# Reading an antibody interface with HI_0719

The starting design is an antibody Fv whose heavy chain (HC) and light chain (LC) sit mainly against surface loops of HI_0719, a RutC family protein from Haemophilus influenzae. Every structure and binding outcome here comes from computation, and none is measured.

Target sequence: MMTQIIHTEKAPAAIGPYVQAVDLGNLVLTSGQIPVNPATGEVPADIVAQARQSLENVKAIIEKAGLTAADIVKTTVFVKDLNDFAAVNAEYERFFKENNHPNFPARSCVEVARLPKDVGLEIEAIAVRK

Starting design: VH: QVQLQESGPGLVKPSETLSLTCTVSGFLDLLIIIHWVRQAPGKGLEWLGVIDVEGNTSYNTPFTSRLTISVDTSKNQFSLKLSSVTAADTAVYYCARDKAKAFDHWGQGTLVTVSS VL: EIVLTQSPDFQSVTPKEKVTITCRASQSTDAPVHWYQQKPDQSPKLLIKHTSELASGIPSRFSGSGSGTDFTLTINSLEAEDAATYYCQQLYIQIYTFGQGTKLEIK

In silico complex, binder last:
Amino acid sequence: MMTQIIHTEKAPAAIGPYVQAVDLGNLVLTSGQIPVNPATGEVPADIVAQARQSLENVKAIIEKAGLTAADIVKTTVFVKDLNDFAAVNAEYERFFKENNHPNFPARSCVEVARLPKDVGLEIEAIAVRK
Amino acid sequence: QVQLQESGPGLVKPSETLSLTCTVSGFLDLLIIIHWVRQAPGKGLEWLGVIDVEGNTSYNTPFTSRLTISVDTSKNQFSLKLSSVTAADTAVYYCARDKAKAFDHWGQGTLVTVSS
Amino acid sequence: EIVLTQSPDFQSVTPKEKVTITCRASQSTDAPVHWYQQKPDQSPKLLIKHTSELASGIPSRFSGSGSGTDFTLTINSLEAEDAATYYCQQLYIQIYTFGQGTKLEIK
Repeated sequence: MMTQIIHTEKAPAAIGPYVQAVDLGNLVLTSGQIPVNPATGEVPADIVAQARQSLENVKAIIEKAGLTAADIVKTTVFVKDLNDFAAVNAEYERFFKENNHPNFPARSCVEVARLPKDVGLEIEAIAVRK
Repeated sequence: QVQLQESGPGLVKPSETLSLTCTVSGFLDLLIIIHWVRQAPGKGLEWLGVIDVEGNTSYNTPFTSRLTISVDTSKNQFSLKLSSVTAADTAVYYCARDKAKAFDHWGQGTLVTVSS
Repeated sequence: EIVLTQSPDFQSVTPKEKVTITCRASQSTDAPVHWYQQKPDQSPKLLIKHTSELASGIPSRFSGSGSGTDFTLTINSLEAEDAATYYCQQLYIQIYTFGQGTKLEIK
């Protein structure tokens, strides 16, 4: 099994000792994606827009590995304030439906004390090839 | 409006450490990303490295053993240290802000001469 | 690692002419190219971002295009103030790379 590094300009650049994703052949594991828009460098103020942006960043990385968002089998959602969960959940559902996911991924959602850049959420994913 | 200003000694002796500071005026938000770029006299631009406000860095390959970039957010300052300098390190040193991977704001640059 | 090679290294040009500068990457990536203008004794200035988008305050006579390994900067009717050195730049993985520069001089 050969580990390959995944990098795409369609997601925020990795700065520091990490990569956007590793491809293990049958599994692709992404770094946690904070909701930075790779085209503007901005973070949306609205938590629902942040959820969409983090999911789109994950999607871009997964697509660089030759997979689609429908191949995601696990997500972990880190939120600053779990009171936002209903709104985040609605956007999360919309995202996977739009991407023709056959079922939803397995998921953990947890509240955290603080996220990088003081963002409202961060999302990581695991995808399966075939 | 972001403004960047480099400062530091203009003359450094061979084998010593070059030390520069980039001061960022205006609001220093958590999304700011600062690059260091140098330009030897009559030559082109050479990227040295990058840092974010949380201290994460990436360095250009030739410099990984000699270069340290750091940040002091309480002073809005980004620092560069380049050890074991030679005459080949004589250059104008710039700091620049990254916005979506483009360098949209640059400091005025500071010339550092490495000479006995 | 990416090497960006610009052509030409130097060009003497007449005002009002159309000027094309090329930037060739040593390998094809999905990455855009950014262009910078540097006048003598001044800092570089962002001219074109993301291959084809004008930076704020840049005149419309400048344009950029390209994909894969081949990128161009075009000045459609050169002005005297455009005498400068032009650099392309690209990010690949975690390394930012500049081209060697193209100097434009007014005849």

Numbering runs sequentially along each chain. Binder residues carry HC or LC, and residues without a prefix belong to the target.

HC I33, HC V50 and HC N56 gather around I15. HC D52 and HC E54 form salt bridges with K117, which also rests against HC L30 and HC L31. HC K99 pairs with E42, while HC K101 and LC Q94 hydrogen-bond to the backbone between E9 and G16.

## H7 and HC CDR3

LC I93 rests against H7. What happens when LC I93G removes its side chain? The variant scores level with the baseline, the best design so far, and is not kept. Glycine only grazes H7, but LC Y92 gains a hydrogen bond to it, which may compensate.

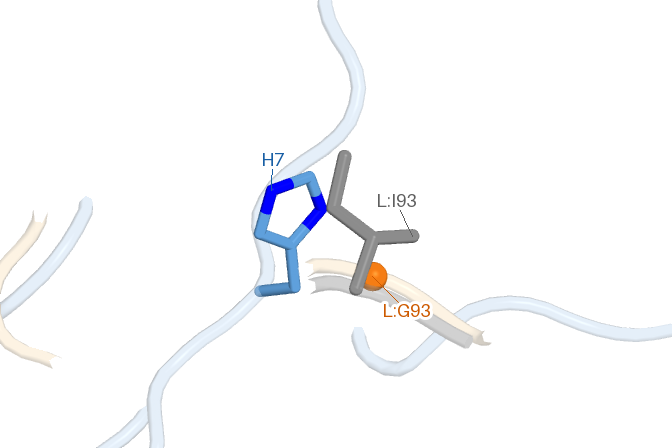
LC I93G beside H7, with the old side chain in gray, the new in orange and target residues in blue. Here and below, any dashes link polar atoms that lie close in one sampled model; the text goes by what most predictions agree on, which may be fewer bonds.

HC E54 touches P116 and pairs with K117, while HC K101 bonds to the E9 and A11 backbone. How does HC E54D/HC K101W/LC I93G, which also trims the H7 contact, fare? It scores far below the baseline. Aspartate keeps the K117 salt bridge but loses packing, tryptophan lies along the loop without lysine's hydrogen bonds, and the HC K99 bridge to E42 disappears. Since the glycine is tolerated alone, the HC substitutions are the likelier cause.

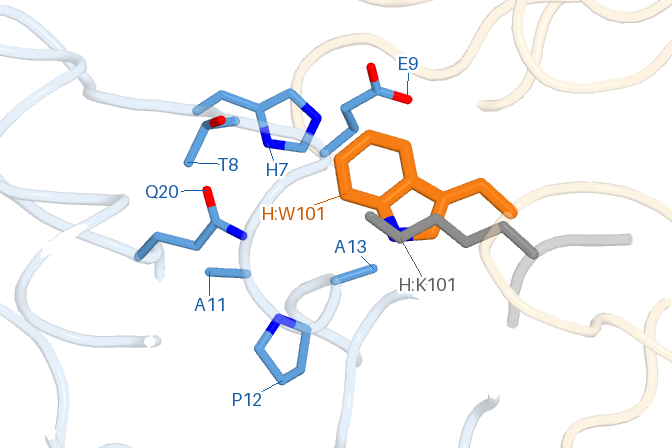
HC K101W beside H7, T8, E9, A11, P12 and A13.

HC S58 lightly touches A14 to G16, HC A100 leans on T40, and LC I93 meets H7. What comes of shrinking them with HC S58A/HC A100G/LC I93V? Predicted affinity is about the same, and the baseline stays. The smaller HC residues make only faint contact, while valine holds H7 and adds a backbone hydrogen bond. New LC packing on E9 and A39 may balance the loss of the salt bridge between LC D30 and K64.

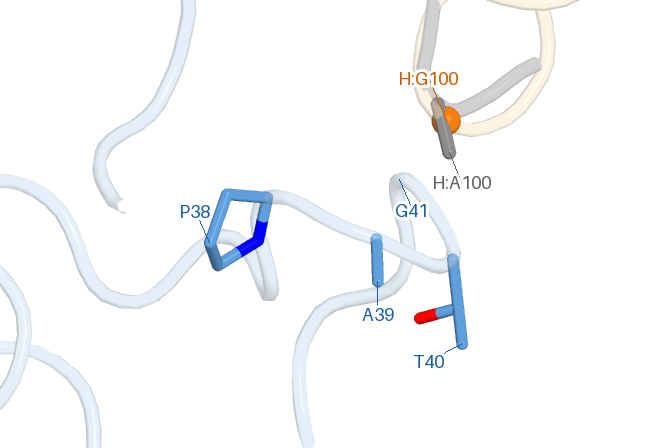
HC A100G beside P38, A39, T40 and G41.

How does HC K101R compare with the lysine that bonds to the E9 and A11 backbone and rests on A13? It is predicted to be tolerated, with no gain to carry forward. Arginine preserves those contacts and adds packing on E9. Both side chains are long, positive hydrogen-bond donors, which probably suits these backbone carbonyls.

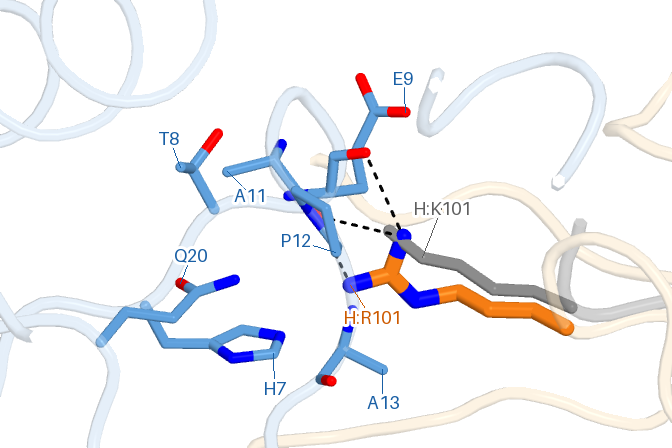
HC K101R with nearby target residues including E9, A11 and A13.

## K117 and neighboring loops

HC L30 and HC E54 both contact K117, and LC Q94 bonds to the A14 and G16 backbone. What does shortening them with HC L30A/HC E54S/LC Q94N do? Predicted affinity decreases sharply. Alanine loses contact, serine keeps a hydrogen bond to the K117 backbone but no salt bridge, and asparagine only brushes its loop. A looser hold on K117 is a plausible cause, though no substitution is isolated.

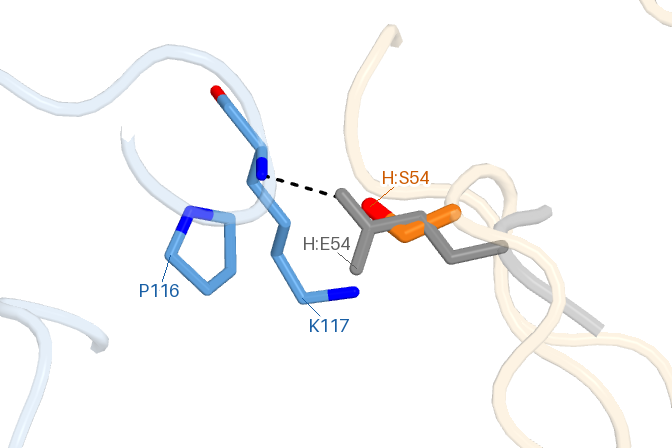
HC E54S beside P116 and K117.

Consider HC L30P/HC K101R/LC Y96W: what follows when the leucine on K117, the lysine on the E9 loop and a tyrosine skimming A13 all change? The prediction comes out about even, so the baseline stands. Proline grazes K117, tryptophan finds no steady contact, and arginine bonds to the T8 and A11 backbone. Close packing by HC L30 seems dispensable here.

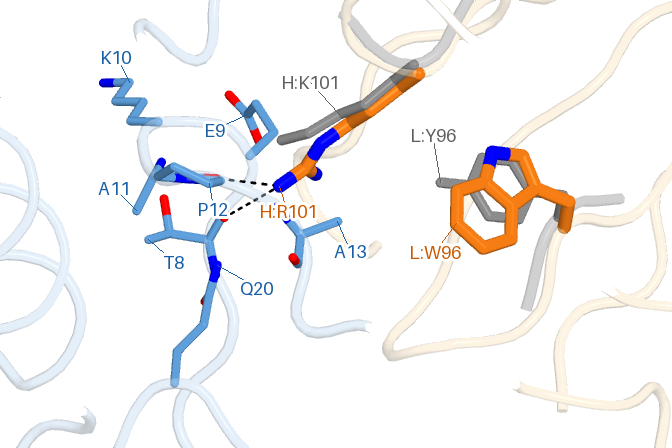
HC K101R/LC Y96W with the target stretch from T8 to A13.

HC E54 pairs with K117, HC N56 lies against I15, and HC D98 has no steady partner on the target. Where does HC E54S/HC N56D/HC D98E land? It is predicted to bind worse. HC D56 still meets I15 and HC E98 stays out of contact, but serine offers K117 only a hydrogen bond. The lost charge pairing and packing at HC position 54 are the likeliest explanation.

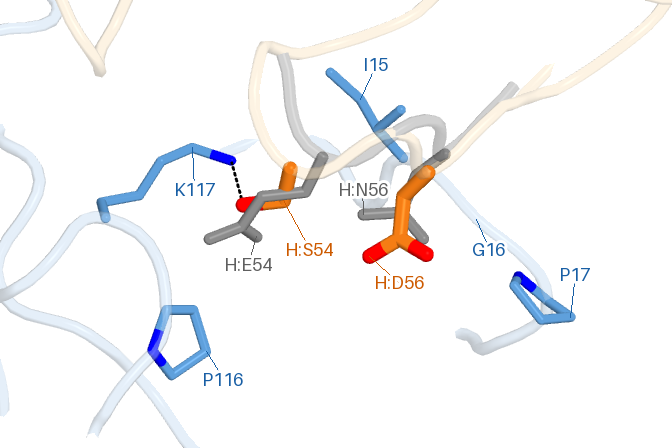
HC E54S/HC N56D with I15, G16, P17, P116 and K117.

## Beside E9, T40 and G16

LC A31 just reaches the acidic E9. What does a positive side chain, LC A31R, do there? The variant comes out far behind in the prediction. It cannot be placed on the target with confidence, so its contacts explain nothing. Arginine may be too bulky for this spot, despite its complementary charge.

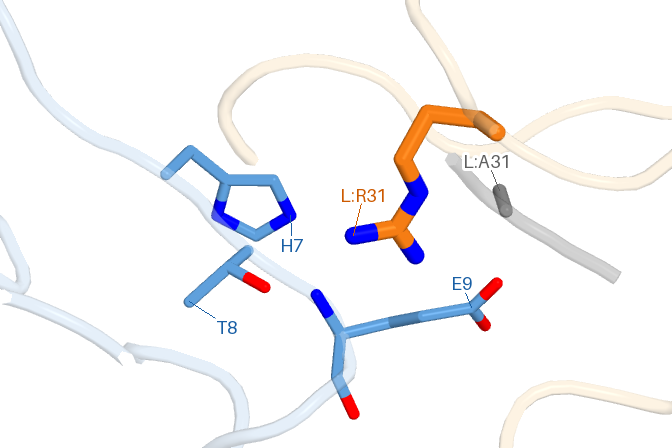
LC A31R with H7, T8 and E9.

HC A100 sits against T40. How does the interface respond to an aromatic ring, HC A100Y? The substitution is predicted to be severely damaging. No reliable binding arrangement emerges, perhaps because the space beside T40 admits only a small residue.

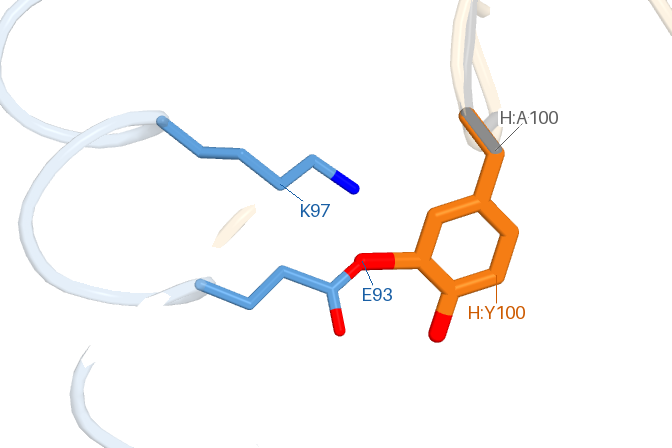
HC A100Y with E93 and K97, the baseline overlaid on the variant's pose.

HC S58 makes only glancing contact with A14, I15 and G16. What about HC S58N? It scores slightly above the baseline and replaces it. Asparagine reaches I15 and hydrogen-bonds to the G16 backbone, while HC T57 loses its own backbone bond to G16. That exchange may be why the gain is small.

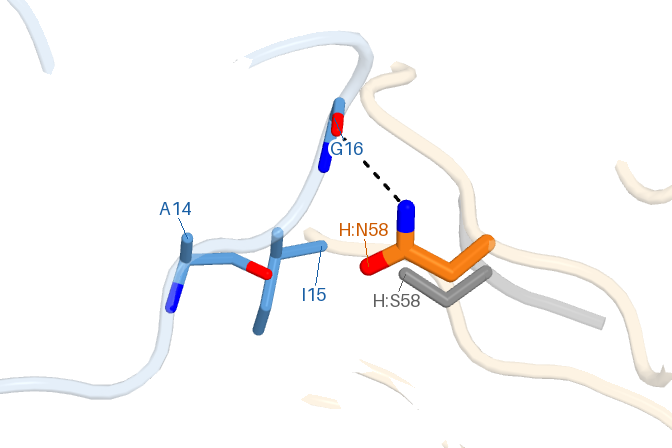
HC S58N beside A14, I15 and G16.

HC A100 touches T40, LC P32 touches E9, and LC I93 touches H7. How does HC A100G/LC P32A/LC I93V compare? Predicted affinity increases, and all three substitutions enter the baseline. Glycine skims P38 to G41, alanine keeps the E9 contact, and valine adds a backbone bond to H7. LC D30 gives up its K64 salt bridge and engages T8 and E9. Removing proline may let that LC loop settle closer, but LC P32A is not tested alone.

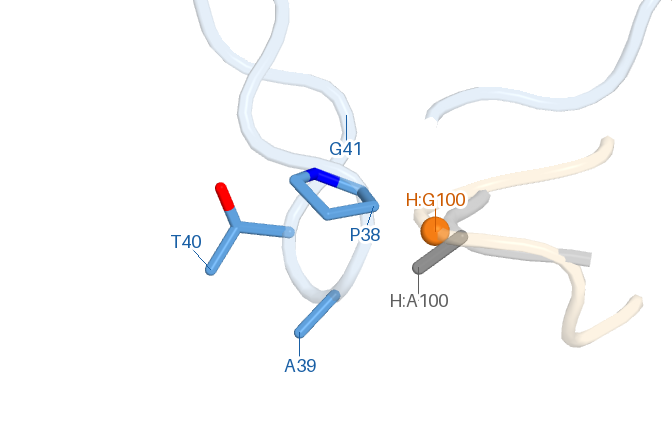
HC A100G beside the target loop from P38 to G41.

## LC CDR3 and the surrounding loops

HC N56 meets I15, LC V93 holds H7, and LC Q94 now bonds to the backbone of A14, G16 and Y18. What is the effect of HC N56D/LC V93A/LC Q94N? It scores about the same and is set aside. Aspartate lies against I15 and G16, while both shorter LC residues lose their hydrogen bonds. The contacts do not readily explain why this costs so little.

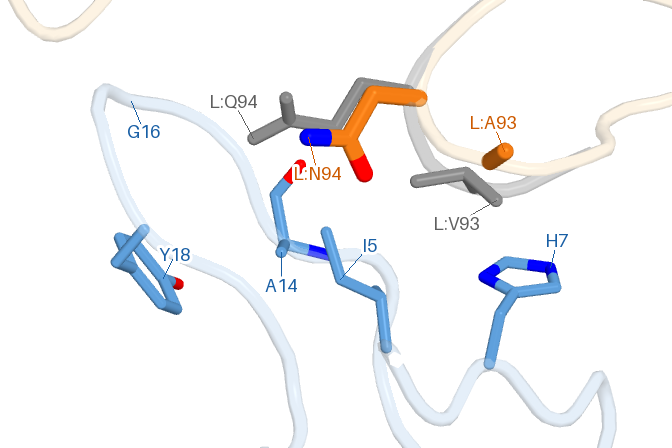
LC V93A/LC Q94N with I5, H7, A14, G16 and Y18.

HC V50 presses on I15, HC K99 pairs with E42, and LC Y92 grazes H7. What does HC V50F/HC K99N/LC Y92T bring? It is predicted to bind far worse, and its placement is uncertain. Phenylalanine could crowd I15, and asparagine cannot form the E42 salt bridge, but these possibilities cannot be separated.

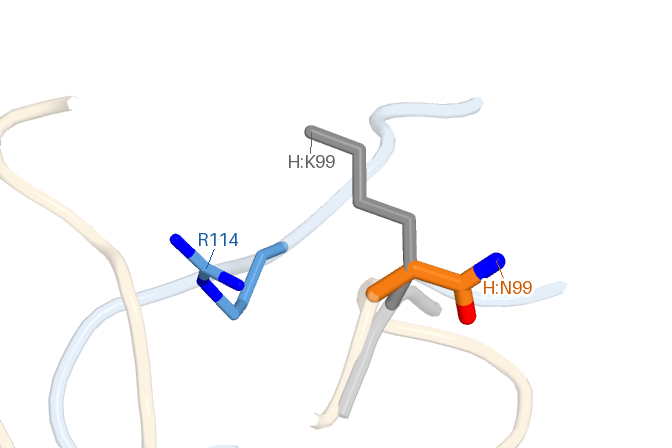
HC K99N with R114, the baseline overlaid on the variant's pose.

LC D30 bonds to T8 and the E9 backbone, LC A31 brushes E9, and LC V93 holds H7. How does LC D30N/LC A31R/LC V93H fare? It scores far below the baseline, with no trustworthy model of the complex. LC A31R does the same alone on the starting design, so it may be enough to explain this result.

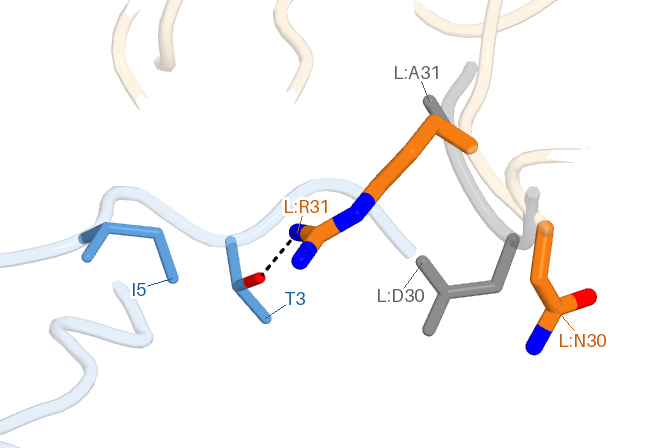
LC D30N/LC A31R with T3 and I5, the baseline overlaid on the variant's pose.

HC D98 has no steady contact, HC K101 now adds an E9 salt bridge to its backbone bonds, and LC Q94 spans A14 to Y18. What happens with HC D98E/HC K101W/LC Q94N? Predicted affinity decreases steeply. Glutamate remains out of contact, and asparagine bonds only to Y18. Tryptophan packs broadly but supplies neither lysine's hydrogen bonds nor its charge. Both variants containing it fall far behind, suggesting that packing cannot replace those polar contacts.

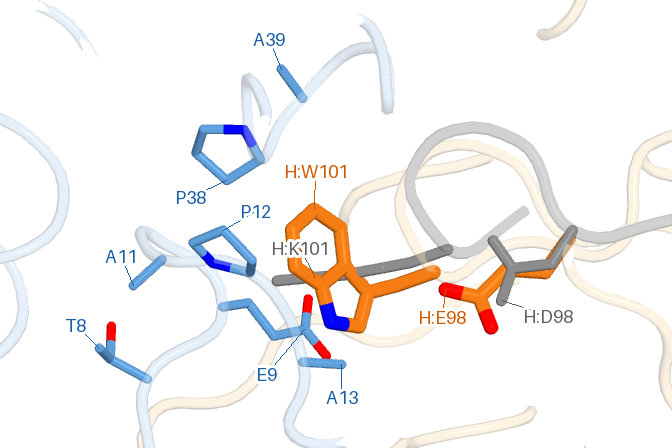
HC D98E/HC K101W with target residues including E9, A11, A13 and P38.

HC L30 rests on K117 and D118, HC L31 on V43 and K117, and LC H50 bonds to the A39 backbone. Where does HC L30R/HC L31N/LC H50V end up? It comes out far behind in the prediction. Arginine and asparagine find backbone bonds to D118 and G41, but valine loses A39. The salt bridges from HC E54 to K117 and HC K99 to E42 vanish, and HC D29 approaches the like-charged E42. Disturbed charge pairing probably contributes.

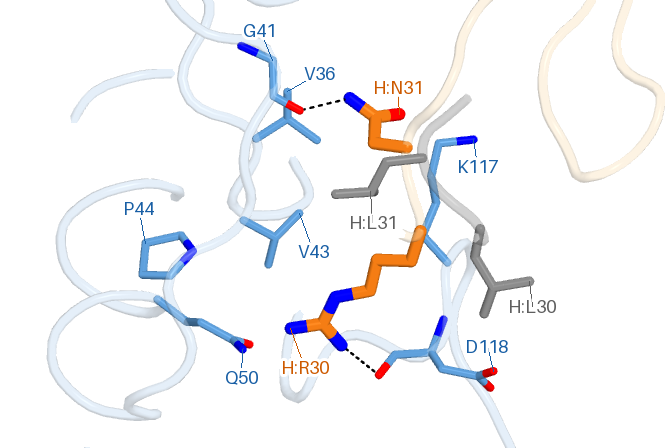
HC L30R/HC L31N with target residues including G41, V43, K117 and D118.

## Supporting positions and the A14 to Y18 backbone

HC D98 makes no lasting contact with the target. What does HC D98E do by itself? It is predicted to be tolerated, and the baseline is unchanged. Glutamate also stays clear of the target, although contacts shift elsewhere. This suggests that its companions caused the losses in earlier variants containing it.

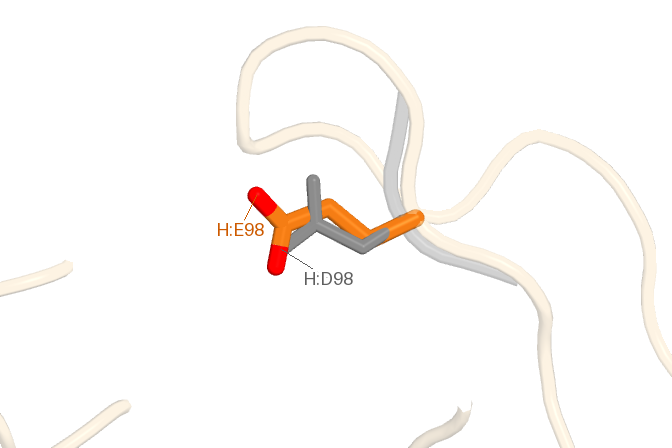
HC D98E, with no target residue near enough to be drawn.

Neither HC I32 nor LC V33 steadily touches the target, while HC N58 meets I15 and bonds to the A14 and G16 backbone. How does HC I32D/HC N58S/LC V33A compare? It is predicted to bind better and becomes the baseline. The restored serine bonds to the G16 backbone, and the other new residues remain out of contact. Direct contacts do not explain the gain, which might come from altered loop shape.

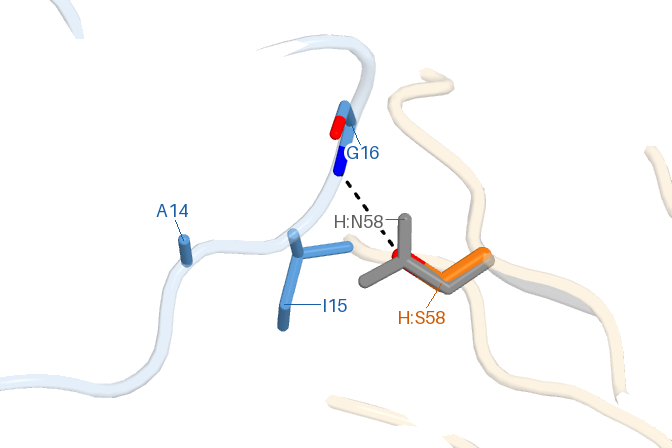
HC N58S beside A14, I15 and G16.

LC Q94 lies against A14 and bonds to the backbone of A14, G16 and Y18. What follows from LC Q94V? It scores below the baseline and is dropped. Valine only grazes A14, and its side chain cannot form hydrogen bonds. Since asparagine is tolerated in one combination, the position may favor polarity more than any particular bond.

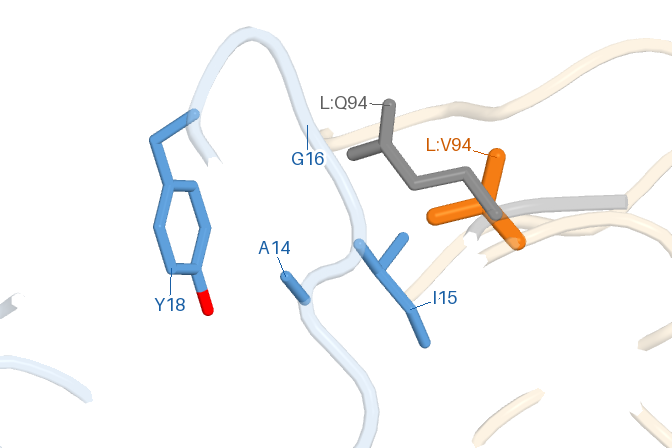
LC Q94V beside A14, I15, G16 and Y18.

## The whole interface

The best design overall carries HC I32D/HC A100G/LC P32A/LC V33A/LC I93V, with HC position 58 back at serine. It is predicted to bind far better than the start, and its interface is modelled with confidence.

Final design: VH: QVQLQESGPGLVKPSETLSLTCTVSGFLDLLDIIHWVRQAPGKGLEWLGVIDVEGNTSYNTPFTSRLTISVDTSKNQFSLKLSSVTAADTAVYYCARDKGKAFDHWGQGTLVTVSS VL: EIVLTQSPDFQSVTPKEKVTITCRASQSTDAAAHWYQQKPDQSPKLLIKHTSELASGIPSRFSGSGSGTDFTLTINSLEAEDAATYYCQQLYVQIYTFGQGTKLEIK

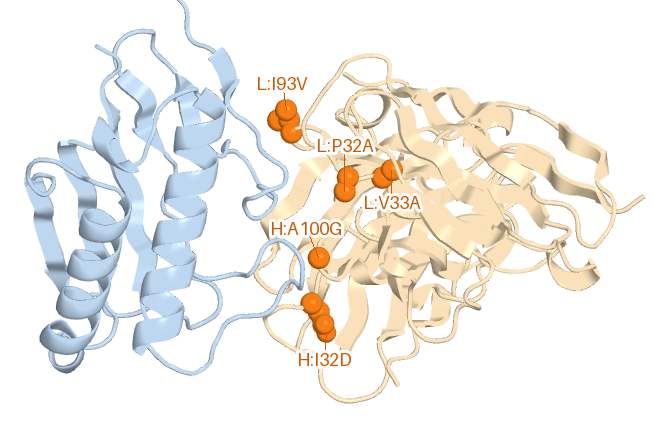
The final complex, with the target in pale blue, the binder in pale orange and side chains that differ from the start as orange spheres.

The predictions favor polar side chains along the target's exposed loop backbone. HC position 101 suits lysine or arginine, reaching A11 and its neighbors, and LC position 94 suits glutamine beside A14, G16 and Y18. They also favor keeping acidic HC D52 and HC E54 around K117, HC K99 opposite E42, HC L31 against V43, and the modest hydrophobic side chains of HC I33 and HC V50 against I15.

Small residues fit at HC position 100 and LC positions 31 and 32, with LC D30 engaging T8 and E9. LC position 93 is more forgiving, accepting residues from glycine to isoleucine beside H7. The clearest things to avoid are arginine at LC position 31, tyrosine at HC position 100 and valine at LC position 94. On evidence from combined substitutions only, the predictions also disfavor tryptophan at HC position 101 and shortening HC E54.